User: The target is an RCK C-terminal domain-containing protein from Micromonospora.

Target sequence: MHVEKRTLPGIGVCQRFRTASGQQAGLIAHPDGRRDLVIYHPKDPDTALYTLTLGRTEAQVLSGLLEAVVTVEHLVGLDRQVPGLSVVRIAVALGTPGDGRAWRDIDLGGQALSLLAVVRNGETITAPGDDFVIVAGDDVVVAGSEAGISAVAQAVG

Starting binder: SEAREVAEELFEIFGGDPDAGEAVLEELKKLFPNVRGELSPEEAEQFADMLDEYRKLIEEERQ

In silico complex, binder last:
């Protein structure tokens, strides 16, 4: 995601970006500590569609809420064909039990799942095997049941 | 078919590369017997169909 930064004289600093879903958004940081989170019109990007104004404390709380969300991204519509199975991408968080562990040593509670790949430094390492050591900053791409995916998410997220 | 469409999605997230696809296919084949008891007979057949379509995609790309 590319973030475009601009200083708005007399107003503050605006950081603008496009989400993966295609929405254009911006964060305006004012000198008094207010933050405006702005969603722009898709056909008129100089016009705010919605504005959420946050005080300094509210911005700190929102930042913590966003960081605390376990990131599980469904990569393939396998669950449309086989509702009991999913292929997901899960971010490995710093300081979790899985950080610095070989895949085989992560306690999955006996749940069946497969490690399809690890994404590290923008590189996809396909089927690295169960002796591969994962670290914070990695994403694991796994296939399995909901119970298996939940076990991985608890161990690394 | 739905099986073919899902197989195509899976193939594309690994770059449409037949070597990567083969490695992924082998991992999914190992997974199948271990999750089979959690799947209905219809879901098990659907998974097998998707794997067969995925194998076909790999073979097509190698040609």
């Amino acid at each position: 995601m590319h973030v475009e930064k601009r200083t708005l004289p007399g107003i503050g600093v605006c950081q603008r970006f496009r989400t993966a879903s295609g929405q254009q958004a911006g964060l305006i940081a004012h000198p008094d500590g207010r933050r405006d989170l702005v969603i722009y019109h898709p056909k008129d990007p100089d016009t705010a569609l919605y504005t959420l104004t946050l005080g300094r404390t509210e911005a700190q709380v929102l930042s913590g809420l966003l960081e605390a969300v376990v990131t599980v991204e469904h990569l393939v519509g396998l669950d449309r064909q086989v509702p009991g199975l999913s292929v997901v991408r899960i971010a490995v968080a710093l300081g979790t039990p899985g950080d610095g562990r070989a895949w085989r040593d992560i306690d999955l509670g006996g749940q069946a799942l497969s490690l399809l790949a690890v994404v590290r430094n923008g590189e996809t390492i396909t089927a690295p095997g169960d002796d591969f050591v994962i670290v914070a900053g990695d994403d694991v791409v796994v296939a399995g049941s909901e119970a298996g995916i939940s076990a991985v998410a608890q161990a690394v997220g | 078919s739905e099986a073919r469409e899902v197989a195509e999605e899976l193939f594309e997230i690994f770059g449409g590369d037949p070597d990567a696809g083969e490695a992924v296919l082998e991992e999914l084949k190992k997974l199948f017997p271990n999750v089979r008891g959690e799947l209905s007979p219809e879901e098990a057949e659907q998974f097998a169909d998707m794997l067969d379509e995925y194998r076909k995609l790999i073979e097509e790309e190698r040609q």

Reply: Every structure and every effect on binding described here is a computed prediction, not a measurement.

User: The first round is E38F. What does the binder's Glu38 touch, and what happens?

Reply: Glu38, in helix 2, hydrogen-bonds to the target's Ser145. The edit is predicted to be tolerated but brings no gain, so it is dropped. Phe38 finds no lasting contact, suggesting the hydrogen bond is dispensable.

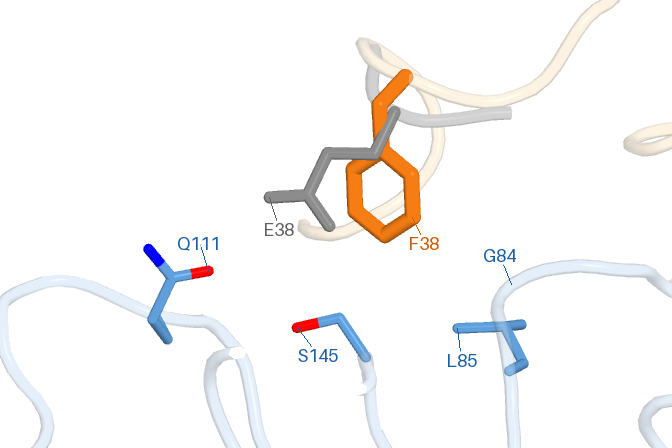
E38F near the target's Leu85 and Ser145, with the old side chain gray, the new one orange and target residues blue. In every panel, a dashed line is a polar contact in that particular model; the description keeps to bonds found in a majority of the models.

User: What about A3P/V35L?

Reply: Ala3 grazes the target's Gln81, and Val35 rests on its Leu85. The rank is essentially unchanged, and neither edit stays. Leu35 also reaches the target's Ala112, but packing lost at the binder's Val6 and Leu39 may offset that.

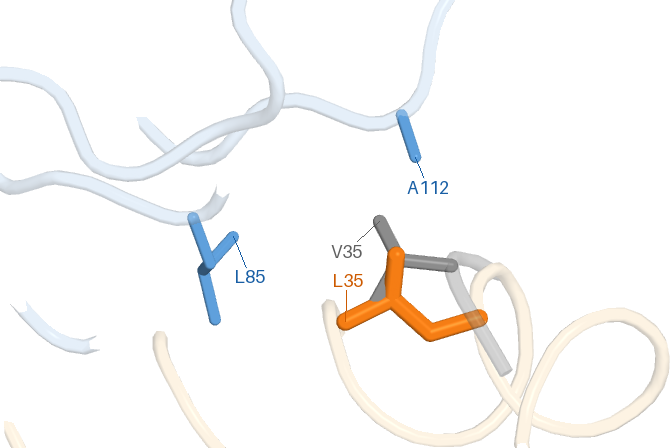
V35L with the target's Leu85 and Ala112.

User: And A20F/L31I?

Reply: In helix 2, Ala20 meets the target's Thr126, while Leu31 nestles against its Ala112, Leu113, Ser114 and Ala143. This variant is predicted to bind far more weakly. Phe20 adds the target's Ala117, but Ile31 loses Ala112 and Leu113. Either edit could be responsible.

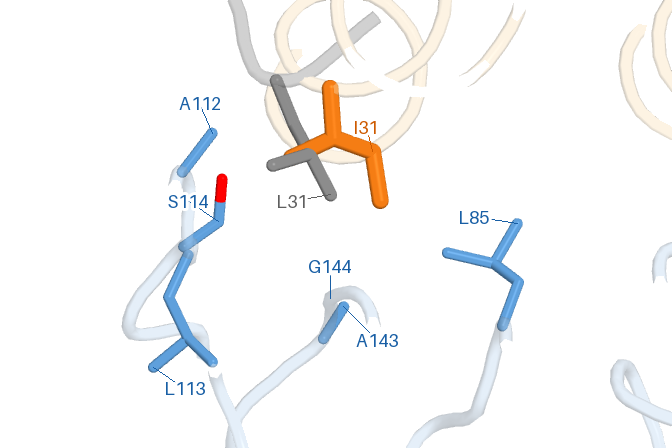
L31I among the target's Ala112, Leu113, Ser114 and Ala143.

User: What does L31I do alone?

Reply: With only Leu31 changed in that patch, predicted affinity decreases, though less steeply. Ile31 loses the target's Ala112, perhaps because isoleucine branches nearer the backbone and fits differently. The milder drop suggests Phe20 adds a cost of its own. The start remains the current lead.

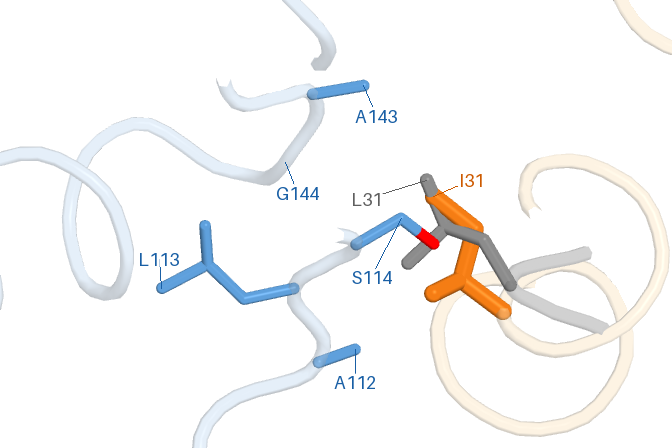
L31I alone, beside the target's Ala112, Leu113 and Ala143.

User: How does A20P/A23M fare?

Reply: Ala20 sits on the target's Thr126, and Ala23 skims its Thr126 and Ala127. The pair ranks far lower and is discarded. No reliable binding arrangement emerges, so new contacts are unknown. Proline lacks a backbone NH and may disturb helix 2.

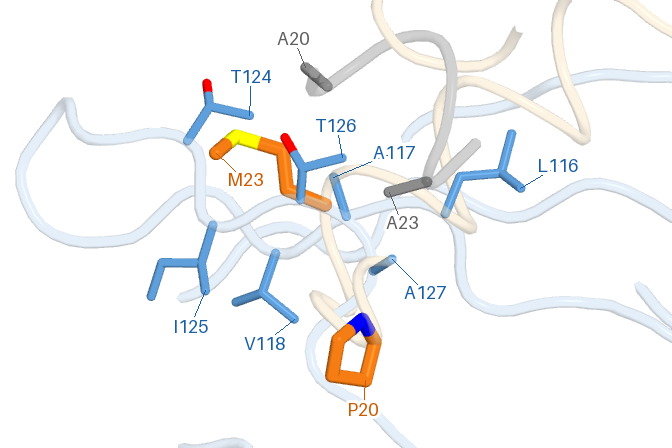
A20P/A23M overlaid on the earlier design's pose, near the target's Thr126 and Ala127.

User: Next is I13L/N34R.

Reply: Ile13, in helix 1, lies against the target's Leu75 and Val76, and Asn34 hardly reaches its Ala112. The variant is predicted to bind more tightly and becomes the current lead. Leu13 keeps the same hydrophobic partners, while the longer Arg34 settles onto Ala112. Better packing at either position could explain it.

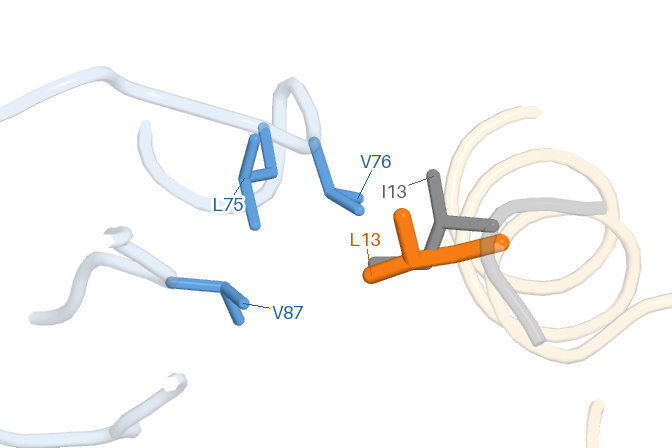
I13L with the target's Leu75, Val76 and Val87.

User: What happens with E2A?

Reply: Glu2 forms a salt bridge with the target's Arg80 and leans on its Gln81. Predicted affinity holds steady, and the current lead stands. Ala2 only brushes Gln81, and several other binder contacts with that residue fade. The salt bridge seems expendable, perhaps because the binder's Glu9 also pairs with Arg80.

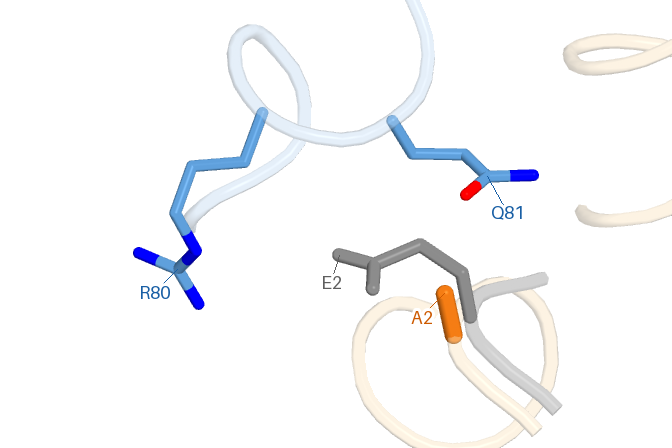
E2A beside the target's Arg80 and Gln81.

User: And Q46R?

Reply: Gln46, in helix 3, rests against the target's Gln81 and hydrogen-bonds to it through the backbone. The edit is predicted to be advantageous and joins the current lead. Arg46 makes the same contacts, so they don't explain the gain.

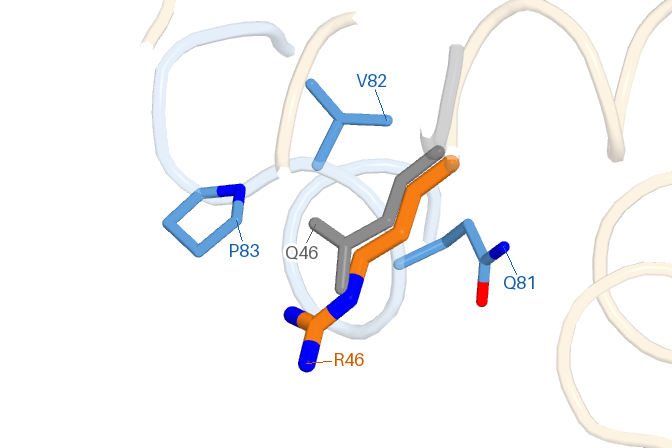
Q46R near the target's Gln81, Val82 and Pro83.

User: What about A20W/V24T?

Reply: Ala20 touches the target's Thr126, and Val24 its Leu116. Together the edits rank lower and are set aside. Trp20 extends to the target's Thr124 and Thr24 stays on Leu116, but the binder's Phe14 loses Leu116. The bulky ring may disturb the packing, or threonine's hydroxyl may suit this hydrophobic spot poorly.

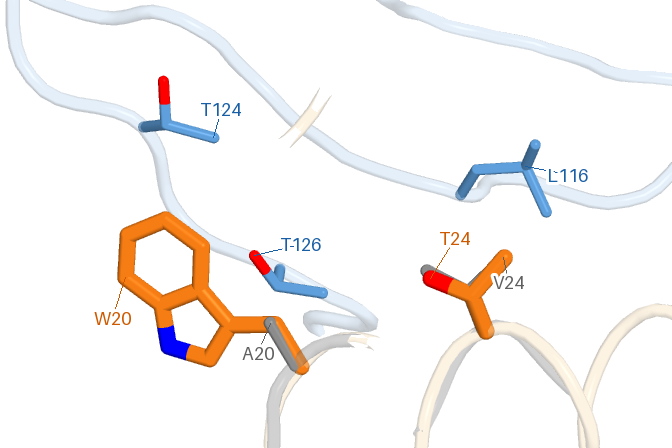
A20W/V24T with the target's Leu116, Thr124 and Thr126.

User: How does E27R/E43Y do?

Reply: Glu27 has a backbone hydrogen bond with the target's Ser114, and Glu43 lies on its Pro83. Predicted affinity increases, and both edits enter the current lead. Arg27 hydrogen-bonds to the target backbone at Leu115, Ala127 and Pro128, while Tyr43 stays on Pro83. Arginine is a good donor to backbone carbonyls, and aromatic rings pack well on proline, so either may help.

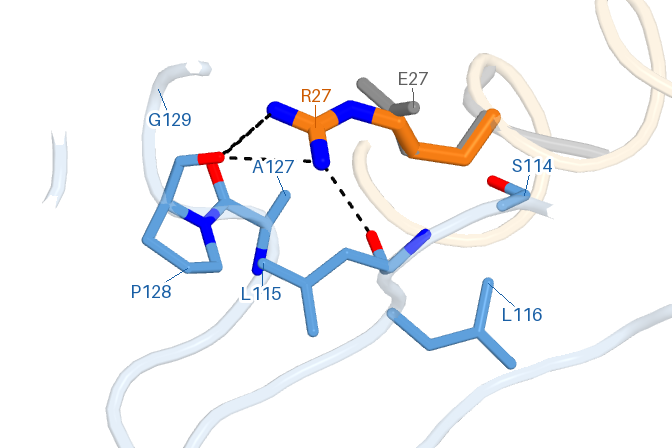
E27R with the target's Ser114, Leu115, Ala127 and Pro128.

User: Now R34F/F47R.

Reply: Arg34 contacts the target's Ala112, and Phe47, in helix 3, covers its Val82 and Leu85. The pair is predicted to be severely damaging and is rejected. The model cannot place the binder with confidence. Putting a charge against that hydrophobic patch is a plausible cause, though Phe34 may contribute.

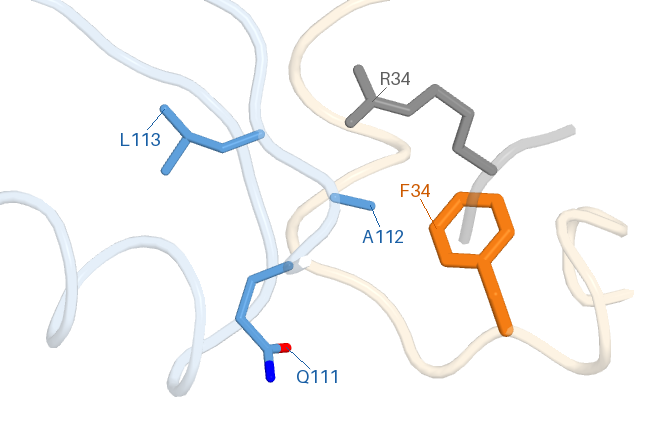
R34F overlaid on the earlier design's pose, near the target's Gln111, Ala112 and Leu113.

User: What does V35I do?

Reply: Val35 sits against the target's Leu85. The variant ranks level with the current lead and is not kept. Ile35 adds the target's Ser145, while the binder's Phe14 and Leu39 lose some packing. As with leucine, extra bulk seems merely to trade contacts.

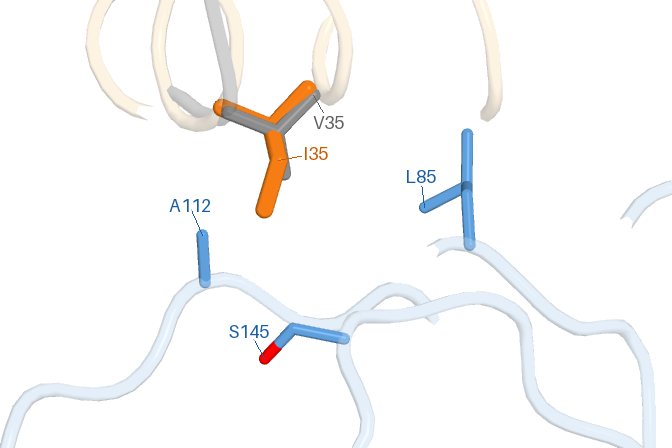
V35I with the target's Leu85, Ala112 and Ser145.

User: And A23M by itself?

Reply: Ala23 lies just within reach of the target's Thr126 and Ala127. Predicted binding hardly moves, so alanine stays. Met23 packs against both without evident benefit. This points to Pro20 as the likelier problem in A20P/A23M, although the current lead has since changed.

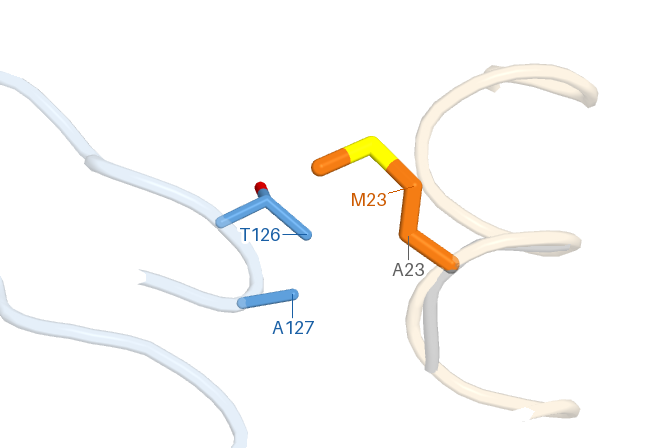
A23M beside the target's Thr126 and Ala127.

User: What about A23Q/L39F?

Reply: Ala23 skims those same residues, and Leu39, in a loop, touches the target's Val82 and Leu85. The pair is predicted to be neutral and is left out. Gln23 meets the target's Thr126 and Ala127, and Phe39 adds its Gly84. The binder's Phe14 loses packing, possibly cancelling any gain.

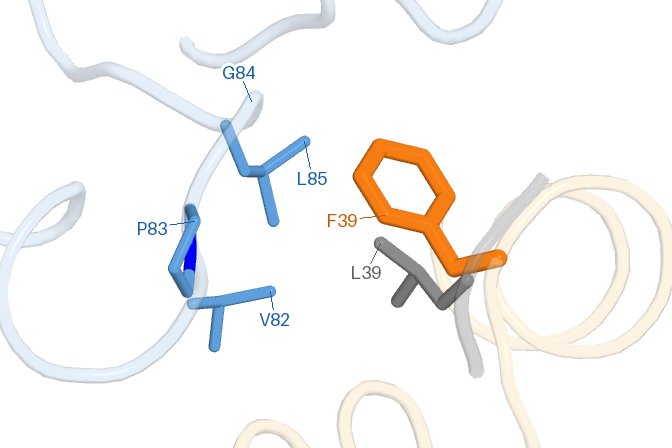
L39F with the target's Val82, Gly84 and Leu85.

User: How does E9N/Y43D fare?

Reply: Glu9 hydrogen-bonds to the backbone of the target's Gly77 and forms a salt bridge with its Arg80, while Tyr43 rests on its Pro83. The rank stays about the same, as does the current lead. Asn9 bonds to the target's Val76 backbone instead, and Asp43 makes only glancing contact. This hints that Arg27 matters more than Tyr43, though neither is tested alone.

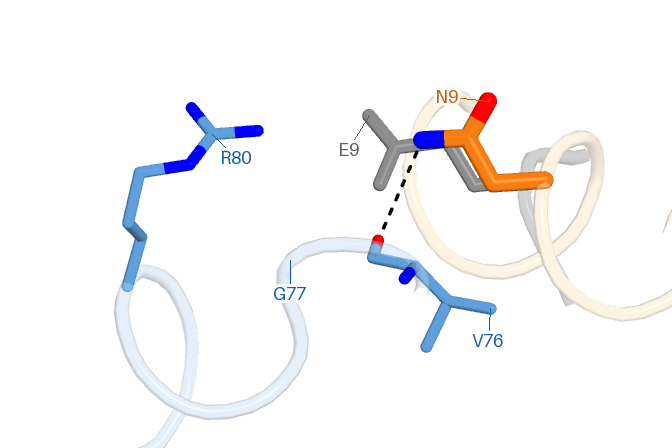
E9N near the target's Val76, Gly77 and Arg80.

User: And E38S/M50A?

Reply: Glu38 now only grazes the target's Ser145, and Met50 its Leu78 and Gln81. The edits are predicted to be tolerated, without gain, and are not adopted. Neither new side chain holds a target contact, so both positions appear peripheral.

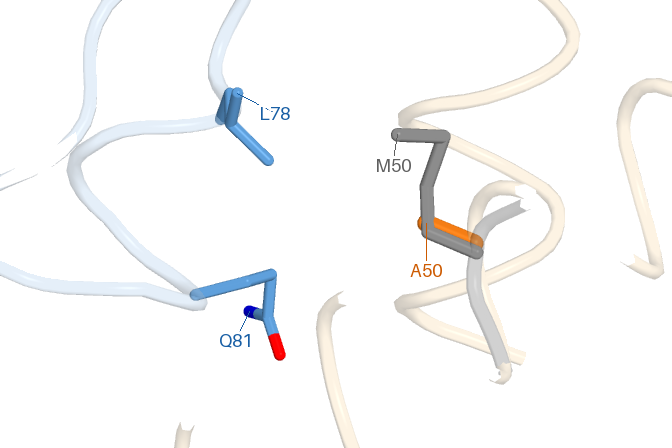
M50A near the target's Leu78 and Gln81.

User: Which design is best overall, and what does this target want?

Reply: The best carries I13L/E27R/N34R/E43Y/Q46R. It ranks far higher than the start, with a confidently predicted interface.

Its sequence: SEAREVAEELFELFGGDPDAGEAVLERLKKLFPRVRGELSPEYAERFADMLDEYRKLIEEERQ

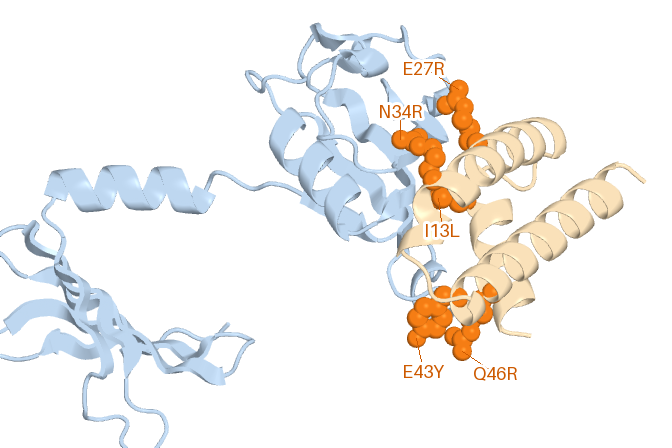
The final complex, with the target pale blue, the binder pale orange and side chains that differ from the start as orange spheres.

The predictions favor a hydrophobic center. The binder's Leu10 and Leu13 meet the target's Val76; Phe14, Val24 and Leu28 cover its Leu116; and Val35, Leu39 and Phe47 cover its Leu85. Several of these are never varied, so their importance is inferred from the modelled contacts. Position 31, against the target's Ala112 to Ser114, prefers leucine to isoleucine.

Around that center, the predictions favor arginine at binder position 46, by the target's Gln81. Arg27, bonding to target backbone, and Arg34, on the target's Ala112, also belong to higher-ranked designs, though each arrives with a second edit. Binder positions 2, 9, 23, 38, 43 and 50 appear permissive, and neither salt bridge to the target's Arg80 seems individually necessary.

The predictions argue against aromatic rings or proline at binder position 20, a polar residue at 24 and a charge at 47, although that evidence all comes from paired edits.